Nanobody mutations and predicted binding to PRELI domain containing protein 3B

Target, PRELI domain containing protein 3B: MKIWTSEHVFDHPWETVTTAAMQKYPNPMNPSVVGVDVLDRHIDASGKLHSHRLLSTEWGLPSIVKSIIGAARTKTYVQEHSVVDPVAKTMELKSTNISFTNMVSVDERLIYKPHPQDSEKTVLTQEAIITVKGVSLGSYLEGLMASTISSNANKGREAMEWVIHKLNAEIEELTASARGSIRTPMAAAAFVEK

Starting nanobody, numbered sequentially along the chain: EVQLVESGGGVVQPGGSLRLSCAASGFTFSFSYMYWYRQAAGIERELIARIFWGGTTNYVDSVKGRFTISRDNSENTMYLQMNSLRAEDTGLYYCAKAYLWLKPRENLDIWGQGTLVTVSS

The two are predicted to dock like this:
Amino acid sequence: MKIWTSEHVFDHPWETVTTAAMQKYPNPMNPSVVGVDVLDRHIDASGKLHSHRLLSTEWGLPSIVKSIIGAARTKTYVQEHSVVDPVAKTMELKSTNISFTNMVSVDERLIYKPHPQDSEKTVLTQEAIITVKGVSLGSYLEGLMASTISSNANKGREAMEWVIHKLNAEIEELTASARGSIRTPMAAAAFVEK
Amino acid sequence: EVQLVESGGGVVQPGGSLRLSCAASGFTFSFSYMYWYRQAAGIERELIARIFWGGTTNYVDSVKGRFTISRDNSENTMYLQMNSLRAEDTGLYYCAKAYLWLKPRENLDIWGQGTLVTVSS
């Protein structure tokens, strides 16, 4: 079992960062994420937003890990549960692989909170717990997977900045775009004249 | 069913003020970011302001410093305070919504009926 942790500060408000996290895929920095399926989304009795997603990935693990798990398949699957708490101002994502569970377990937890000293910034804390099962050199393979997770976390942060940039530029990129609209006849009749 | 109802429009002189309201129902207001658009006669609707679900705001240059967007999640209502009104602000004002988990262009298909603002001497 190997534990990997990381902390990162975004120079953006928590609401912007959480919005970007929800809209993260697809993006050019994470081309291996080829599918995102929302399995469930609901608001609980305390007002928290829950999302359950299935992520499909096509990029491979290091060659030796692929050889151990028999990577003849083109896709692996990750289940994700996210919770947005608007009162506490937290977003928590928990994910786990549901492919190859007899051989490997990767459990991740990401937490986004406002920076305690600057409300215009957001802190991301991330933890991954990696367990390789039933093989010699398990600790070595766990180390390789931790390095892969670290590299992917950096790409994920680049993806977040890309989405945030698009969100911040949206005002200028949205034209007067209401080609189809729901209107009452009376609202249309109230049109301004010169 | 999702409904957006704008109100607060009227006739004012240049330099005057109005406060528009957008009452929302049939969706989760607290996880939606909201927009104000306006439409002058013979022109496509233009985006003027956006408010994120937690209160972060953005404005187009033509309204910065004059208009203030705000929201009250407990009342499911968004507001637009319009100050220092000009003749070019005349038009039909609409609110629109998007969920935080969808890109805005993907779900900006629900609009209110609009509220008319006329700025004339």
């Amino acid at each position: 079992m190997k534990i990997w942790t990381s902390e990162h500060v975004f120079d953006h408000p928590w609401e912007t960062v959480t919005t970007a996290a929800m809209q993260k895929y697809p993006n050019p920095m994470n081309p291996s994420v080829v599918g995102v399926d929302v399995l469930d989304r609901h608001i609980d009795a305390s007002g928290k937003l829950h999302s359950h997603r299935l992520l499909s990935t096509e990029w491979g693990l290091p060659s030796i890990v692929k050889s151990i798990i028999g990577a003849a398949r083109t896709k692996t699957y990750v289940q994700e549960h996210s919770v947005v708490d608007p009162v506490a101002k937290t977003m928590e994502l928990k994910s786990t692989n549901i492919s190859f569970t007899n051989m490997v377990s990767v459990d991740e937890r990401l937490i986004y909170k406002p920076h305690p000293q600057d409300s215009e910034k957001t802190v991301l804390t991330q933890e991954a717990i990696i367990t390789v099962k039933g093989v010699s050199l398990g600790s070595y393979l766990e180390g390789l997977m931790a390095s892969t997770i670290s590299s992917n976390a950096n790409k994920g942060r680049e993806a977040m900045e890309w989405v945030i940039h698009k969100l911040n530029a949206e005002i200028e990129e949205l034209t007067a775009s209401a080609r189809g609209s729901i209107r009452t006849p009376m609202a249309a009749a109230a049109f301004v004249e010169k | 069913e999702v409904q957006l109802v704008e109100s607060g429009g009227g006739v004012v002189q240049p330099g005057g003020s109005l406060r528009l309201s957008c009452a929302a129902s049939g969706f989760t207001f607290s996880f939606s970011y909201m927009y104000w658009y306006r439409q002058a006669a013979g022109i496509e609707r233009e985006l003027i302001a956006r408010i994120f679900w937690g209160g972060t705001t953005n404005y187009v240059d033509s309204v910065k410093g004059r208009f203030t967007i705000s929201r009250d999640n407990s009342e499911n209502t968004m507001y637009l305070q319009m100050n220092s009104l000009r003749a070019e602000d005349t038009g039909l004002y609409y609110c629109a919504k998007a969920y935080l988990w969808l890109k805005p262009r993907e779900n900006l298909d629900i609009w209110g009926q609009g509220t008319l603002v006329t700025v004339s001497s």

All structures here are computed rather than measured, so read every effect on binding as a prediction.

Q: Explain what F52D+W53F does to binding, with the starting nanobody as the reference.

A: It is predicted to impair binding. In the reference's CDR2 loop, Phe52 rests against target Glu15 and Thr16, while Trp53 lies against target Trp14, Thr18, Val84 and Pro86 and hydrogen-bonds to Thr19. Phenylalanine is smaller than tryptophan and has no side-chain donor, and Asp52 may put a negative charge near target Glu15. Either could matter, but this design cannot be placed reliably on the target.

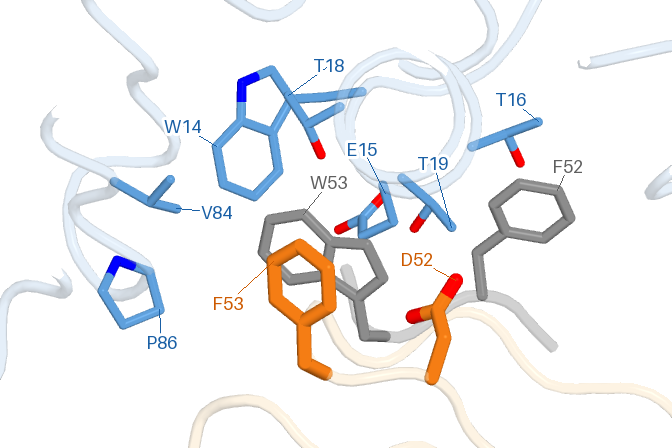
W53F and F52D, with old side chains gray, new ones orange, and target residues including Trp14, Glu15 and Thr19 blue. The close-ups each come from a single predicted structure, whose polar contacts are dashed; the discussion ignores those that don't recur across predictions.

Q: In your view, is F31Y+F52V a gain or a loss for binding?

A: Seemingly a loss, by prediction. Phe31 in CDR1 sits on a nonpolar patch of target Ile43, Leu49, Val84 and Pro86, where tyrosine's hydroxyl may lack a partner. Val52 swaps the ring beside target Glu15 for a short, branched side chain. Without a dependable model of the complex, the cause stays open.

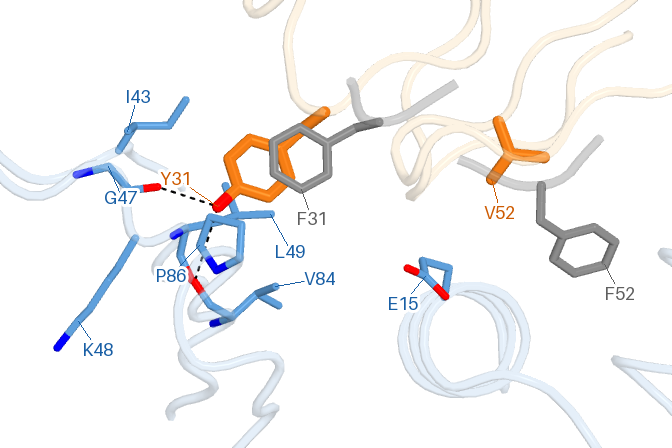
F31Y and F52V with target Glu15, Ile43, Leu49, Val84 and Pro86.

Q: Tighter or looser binding after T28I+S30Q?

A: Tighter, as modeled, and this design becomes the reference. In CDR1, Ile28 meets target Ile43 just as threonine does, but is plausibly a better nonpolar match. Ser30 has no stable contact, whereas the longer Gln30 grazes target Ile43, Gly47 and Pro86. The nanobody also shifts, and neither mutation can claim the gain alone.

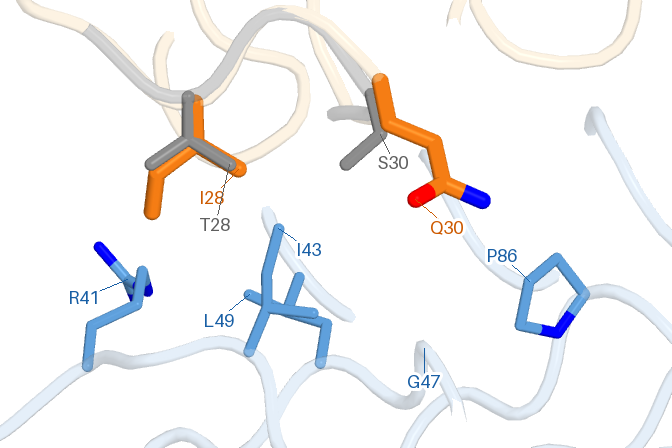
T28I and S30Q with target Ile43, Gly47 and Pro86, the old binder overlaid on the new pose.

Q: Would L100F+L102D disrupt binding to the target?

A: No, it enhances predicted binding and becomes the reference. In CDR3, Phe100 keeps leucine's contact with target Met22 and also reaches Thr19 and Leu49. Asp102 gives up leucine's contact with target Glu193. Both positions still hydrogen-bond to target Gln23 through the backbone. The wider packing may help, though its share is unknown, and the gain comes despite a shift that costs CDR2 its contact with target Val84 and hydrogen bonds to Glu15.

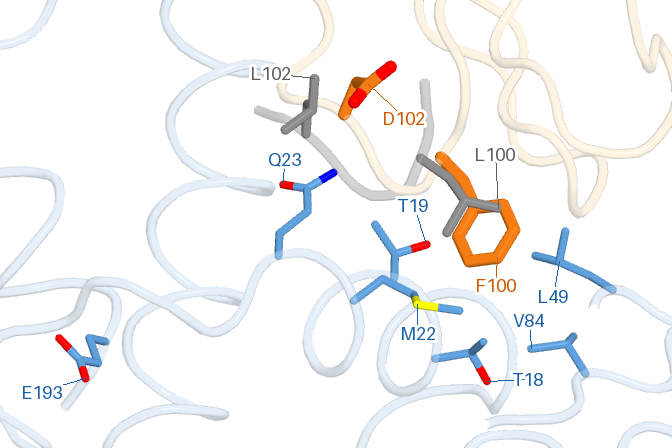
L100F and L102D with target Thr19, Met22, Gln23, Leu49 and Glu193.

Q: True or false: F31I+Y33M strengthens binding to the target.

A: False; computed binding gets weaker, and the reference stands. In CDR1, Ile31 retains target Ile43 and Leu49 but misses Pro86, suggesting that a ring spans this patch better. Met33, like tyrosine, only brushes target Thr19 and Gln23, and it no longer reaches Leu167. The repositioned nanobody gains some contacts elsewhere but loses the salt bridge from its Asp61 to target Arg179.

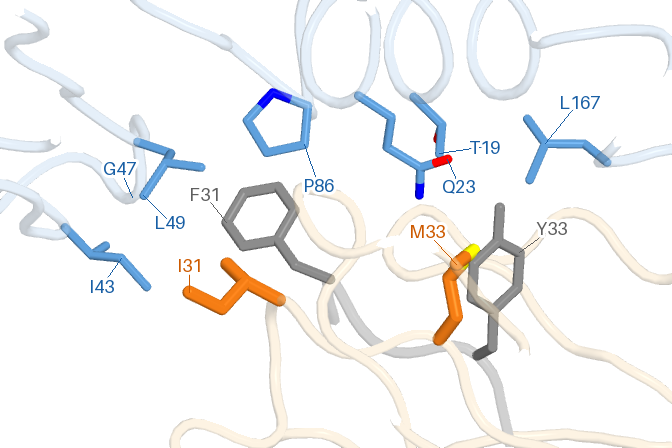
F31I and Y33M with target Thr19, Gln23, Ile43, Leu49 and Pro86.

Q: Does W53Y+N58Y+W101F help or hurt?

A: It hurts predicted binding badly. Binder Tyr53 still lies against target Trp14 and Glu15 and adds Val84, but hydrogen-bonds to Thr18 instead of Thr19. Binder Tyr58 loses asparagine's contact with target Ile171, while Phe101 keeps tryptophan's partners, target Met22, Arg41 and Leu49. The nanobody moves, again losing the salt bridge to target Arg179, so several causes are possible.

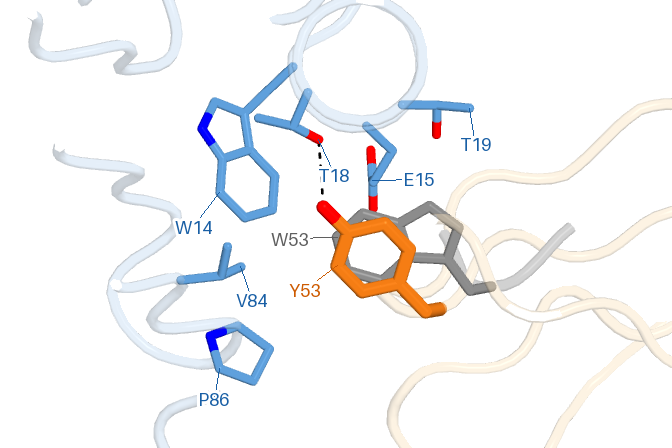
W53Y with target Trp14, Glu15, Thr18, Thr19 and Val84.

Q: Explain what N58D+W101F does to binding.

A: It impairs modeled binding. The contacts at these positions do not explain why: binder Asp58 still meets target Ile171, and Phe101 still meets target Met22, Arg41 and Leu49. Perhaps the smaller ring covers that surface less fully, or a charge is unwelcome beside isoleucine.

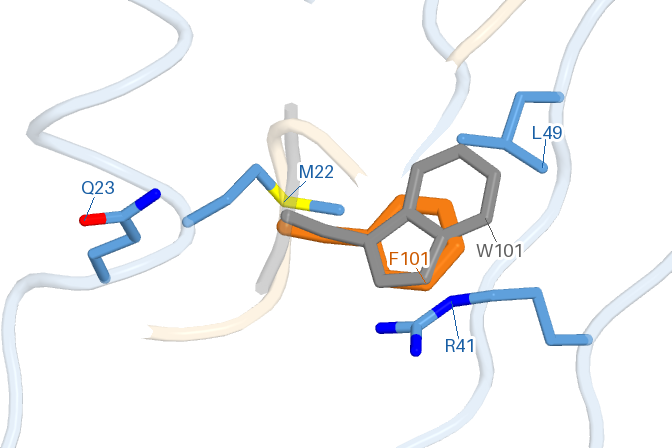
W101F with target Met22, Gln23, Arg41 and Leu49.

Q: Would you call G54R+D102H a gain or a loss?

A: Seemingly a large loss in predicted binding. In the reference, Gly54 skims target Glu15, and the backbone of Asp102 bonds to target Gln23. Arginine might look like a good partner for glutamate, but glycine allows tight turns and close approaches that a bulky residue may prevent. No trustworthy complex emerges to test that idea, and His102 may also contribute.

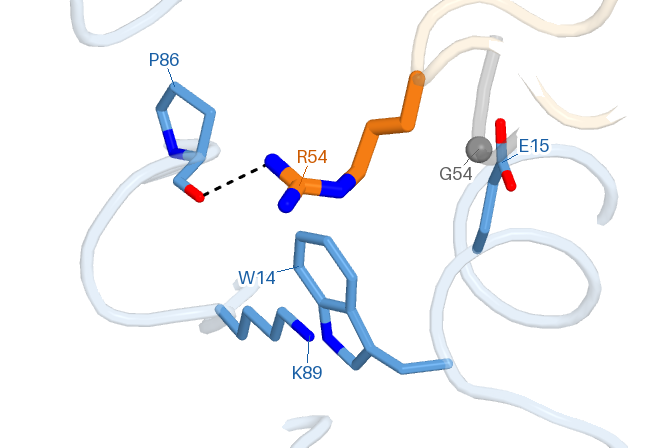
G54R with target Trp14, Glu15, Pro86 and Lys89.

Q: Tighter or looser binding after Y33L+G54P?

A: Far looser, by prediction. The reference's Tyr33 lightly touches target Thr19, Gln23 and Leu167, and leucine removes both its ring and its hydroxyl. Proline in place of Gly54 restricts the CDR2 backbone and removes an amide hydrogen near target Glu15. The loop may distort, although this design's placement is too uncertain to tell.

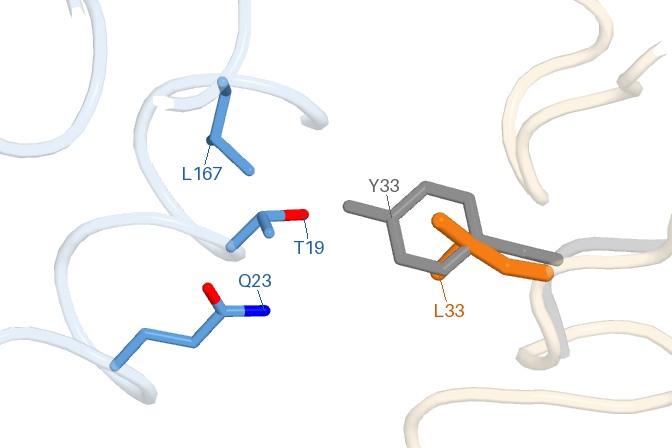
Y33L with target Thr19, Gln23 and Leu167, the variant overlaid on the earlier design's pose.

Q: Would F52G+T56S+F100L disrupt binding to the target?

A: No, computed binding improves, and this design becomes the reference. In the previous reference, neither Phe52 nor Thr56 holds a stable contact. Now Gly52 grazes target Glu15, and Ser56 hydrogen-bonds to it through both backbone and side chain, so shedding bulk may let CDR2 settle closer.

Binder Leu100 loses target Leu49 but keeps Thr19, Met22 and the backbone bond to Gln23. As the nanobody shifts, its Phe31 and Trp53 regain target Val84, and its Tyr33 bonds to target Thr19. The credit belongs to the combination.

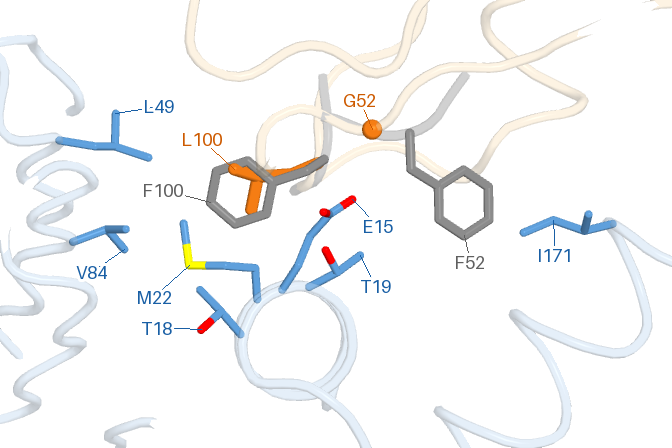
F100L and F52G with target Glu15, Thr19, Met22 and Leu49.

Q: True or false: F31M+R50P+S56Y strengthens binding to the target.

A: False; binding is expected to be much weaker. Met31 replaces the binder's ring on the nonpolar patch with a flexible chain. Pro50 removes the arginine lying against target Ile171 and may strain the backbone, while Tyr56 may be too large to reproduce serine's bonds to target Glu15. These are inferences, since modeling finds no convincing arrangement of the pair.

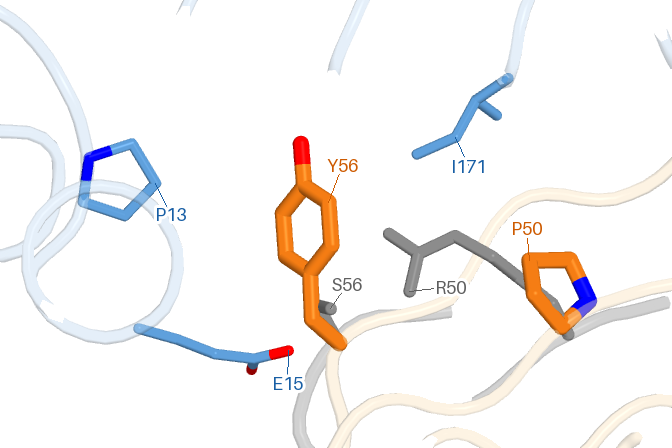
S56Y and R50P with target Pro13, Glu15 and Ile171, the variant overlaid on the earlier design's pose.

Q: Does L100Y+W101F help or hurt?

A: It hurts greatly in the prediction. Binder Tyr100 loses leucine's packing against target Thr19 and Met22, and the backbone bonds from positions 100 and 102 to target Gln23 disappear, leaving Tyr100 only a glancing touch there. Phe100 appears in an improved design, so the hydroxyl is more suspect than the ring. Phe101 keeps tryptophan's target partners but may share the blame.

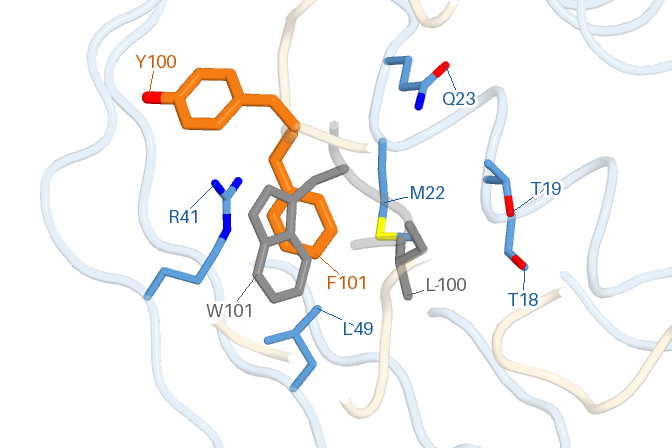
W101F and L100Y with target Thr19, Met22, Gln23, Arg41 and Leu49.

Q: Explain what F31N+G54R does to binding.

A: It severely impairs predicted binding. Small, polar Asn31 is probably a poor substitute for the binder's phenylalanine against target Ile43, Leu49, Val84 and Pro86. In the current reference, the Gly54 backbone hydrogen-bonds to target Glu15, a geometry arginine could upset. The new contacts cannot be modeled with confidence.

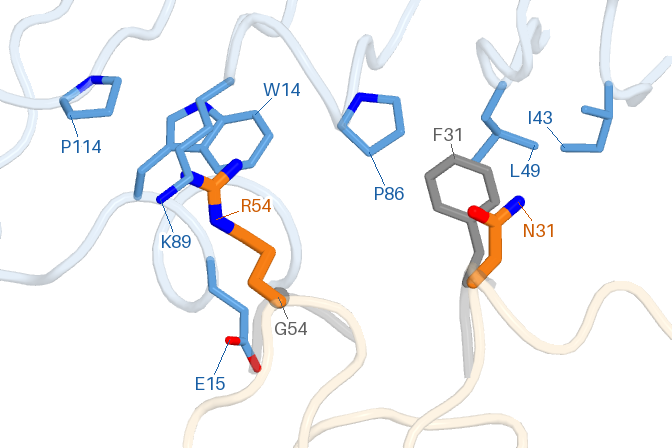
F31N and G54R with target Glu15, Ile43, Leu49 and Pro86, the variant overlaid on the earlier design's pose.

Q: Is R50V+W53N a gain or a loss, in your view?

A: Seemingly a heavy loss, as computed. The reference's Trp53 bridges target Trp14, Glu15, Thr18 and Val84 and hydrogen-bonds to Thr19. Asparagine can donate a hydrogen bond but offers far less surface, and binder Val50 may fall short of target Ile171, which arginine reaches. Lost packing is plausible, but there is no reliable structure to confirm it.

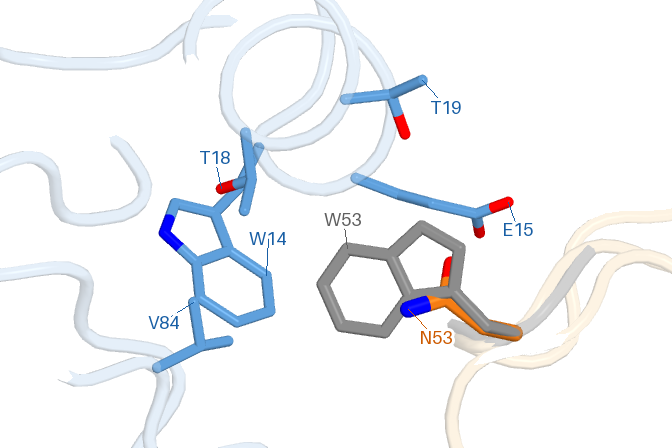
W53N with target Trp14, Glu15, Thr18, Thr19 and Val84, the variant overlaid on the earlier design's pose.

Q: Tighter or looser binding after Y33R+D102T+R105Y?

A: Looser, as modeled. Binder Arg33 loses tyrosine's packing and hydrogen bond with target Thr19, and merely brushes Thr19, Gln23 and Glu170. In CDR3, Thr102 preserves the backbone bond to target Gln23, and Tyr105 meets target Glu173, where arginine has no lasting contact. Binder Pro104 also gains target Glu170 as the nanobody shifts. These additions may be too little to offset the loss at Thr19.

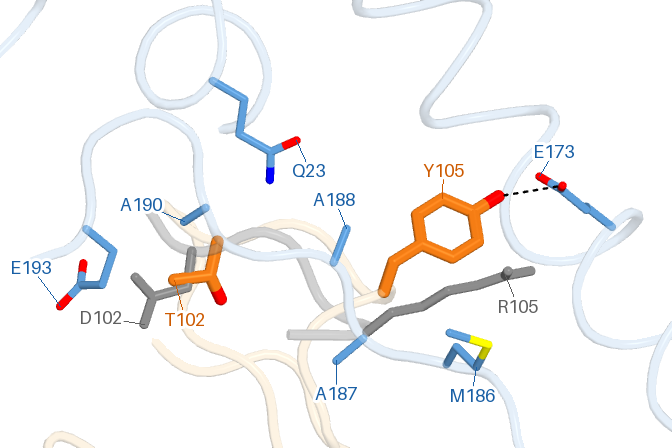
R105Y and D102T with target residues including Gln23, Glu173 and Glu193.

The best design overall is the reference reached with F52G+T56S+F100L: EVQLVESGGGVVQPGGSLRLSCAASGFIFQFSYMYWYRQAAGIERELIARIGWGGSTNYVDSVKGRFTISRDNSENTMYLQMNSLRAEDTGLYYCAKAYLWDKPRENLDIWGQGTLVTVSS

It differs from the start by T28I+S30Q+F52G+T56S+L102D and is predicted to bind far better, with moderate confidence in its modeled interface.

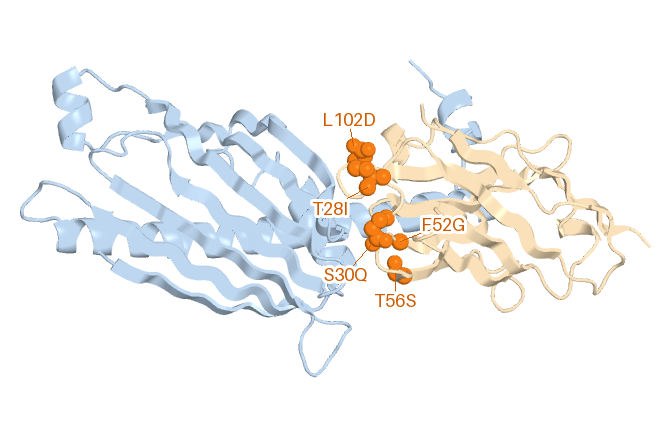
The final complex, with the target pale blue, the binder pale orange and side chains that differ from the start as orange spheres.

The predictions favor a binder that covers this target's nonpolar surfaces with large hydrophobic side chains. Binder Phe31 spans target Ile43, Leu49, Val84 and Pro86, with binder Ile28 alongside. Binder Trp53 links the target helix around Trp14 and Thr19 to Val84, while binder Leu100 and Trp101 flank target Met22. For hydrogen bonds, they favor Tyr33 facing target Thr19, a CDR2 of small residues (Gly52, Gly54, Gly55 and Ser56) around target Glu15, and a CDR3 backbone within reach of target Gln23, a bond that survives several side chains at binder position 102.

They disfavor designs with smaller residues at binder positions 31, 53 or 101, tyrosine at 31 or 100, or replacements for Tyr33, Arg50 or Gly54. Because every mutation comes with others, each preference is an inference from combinations.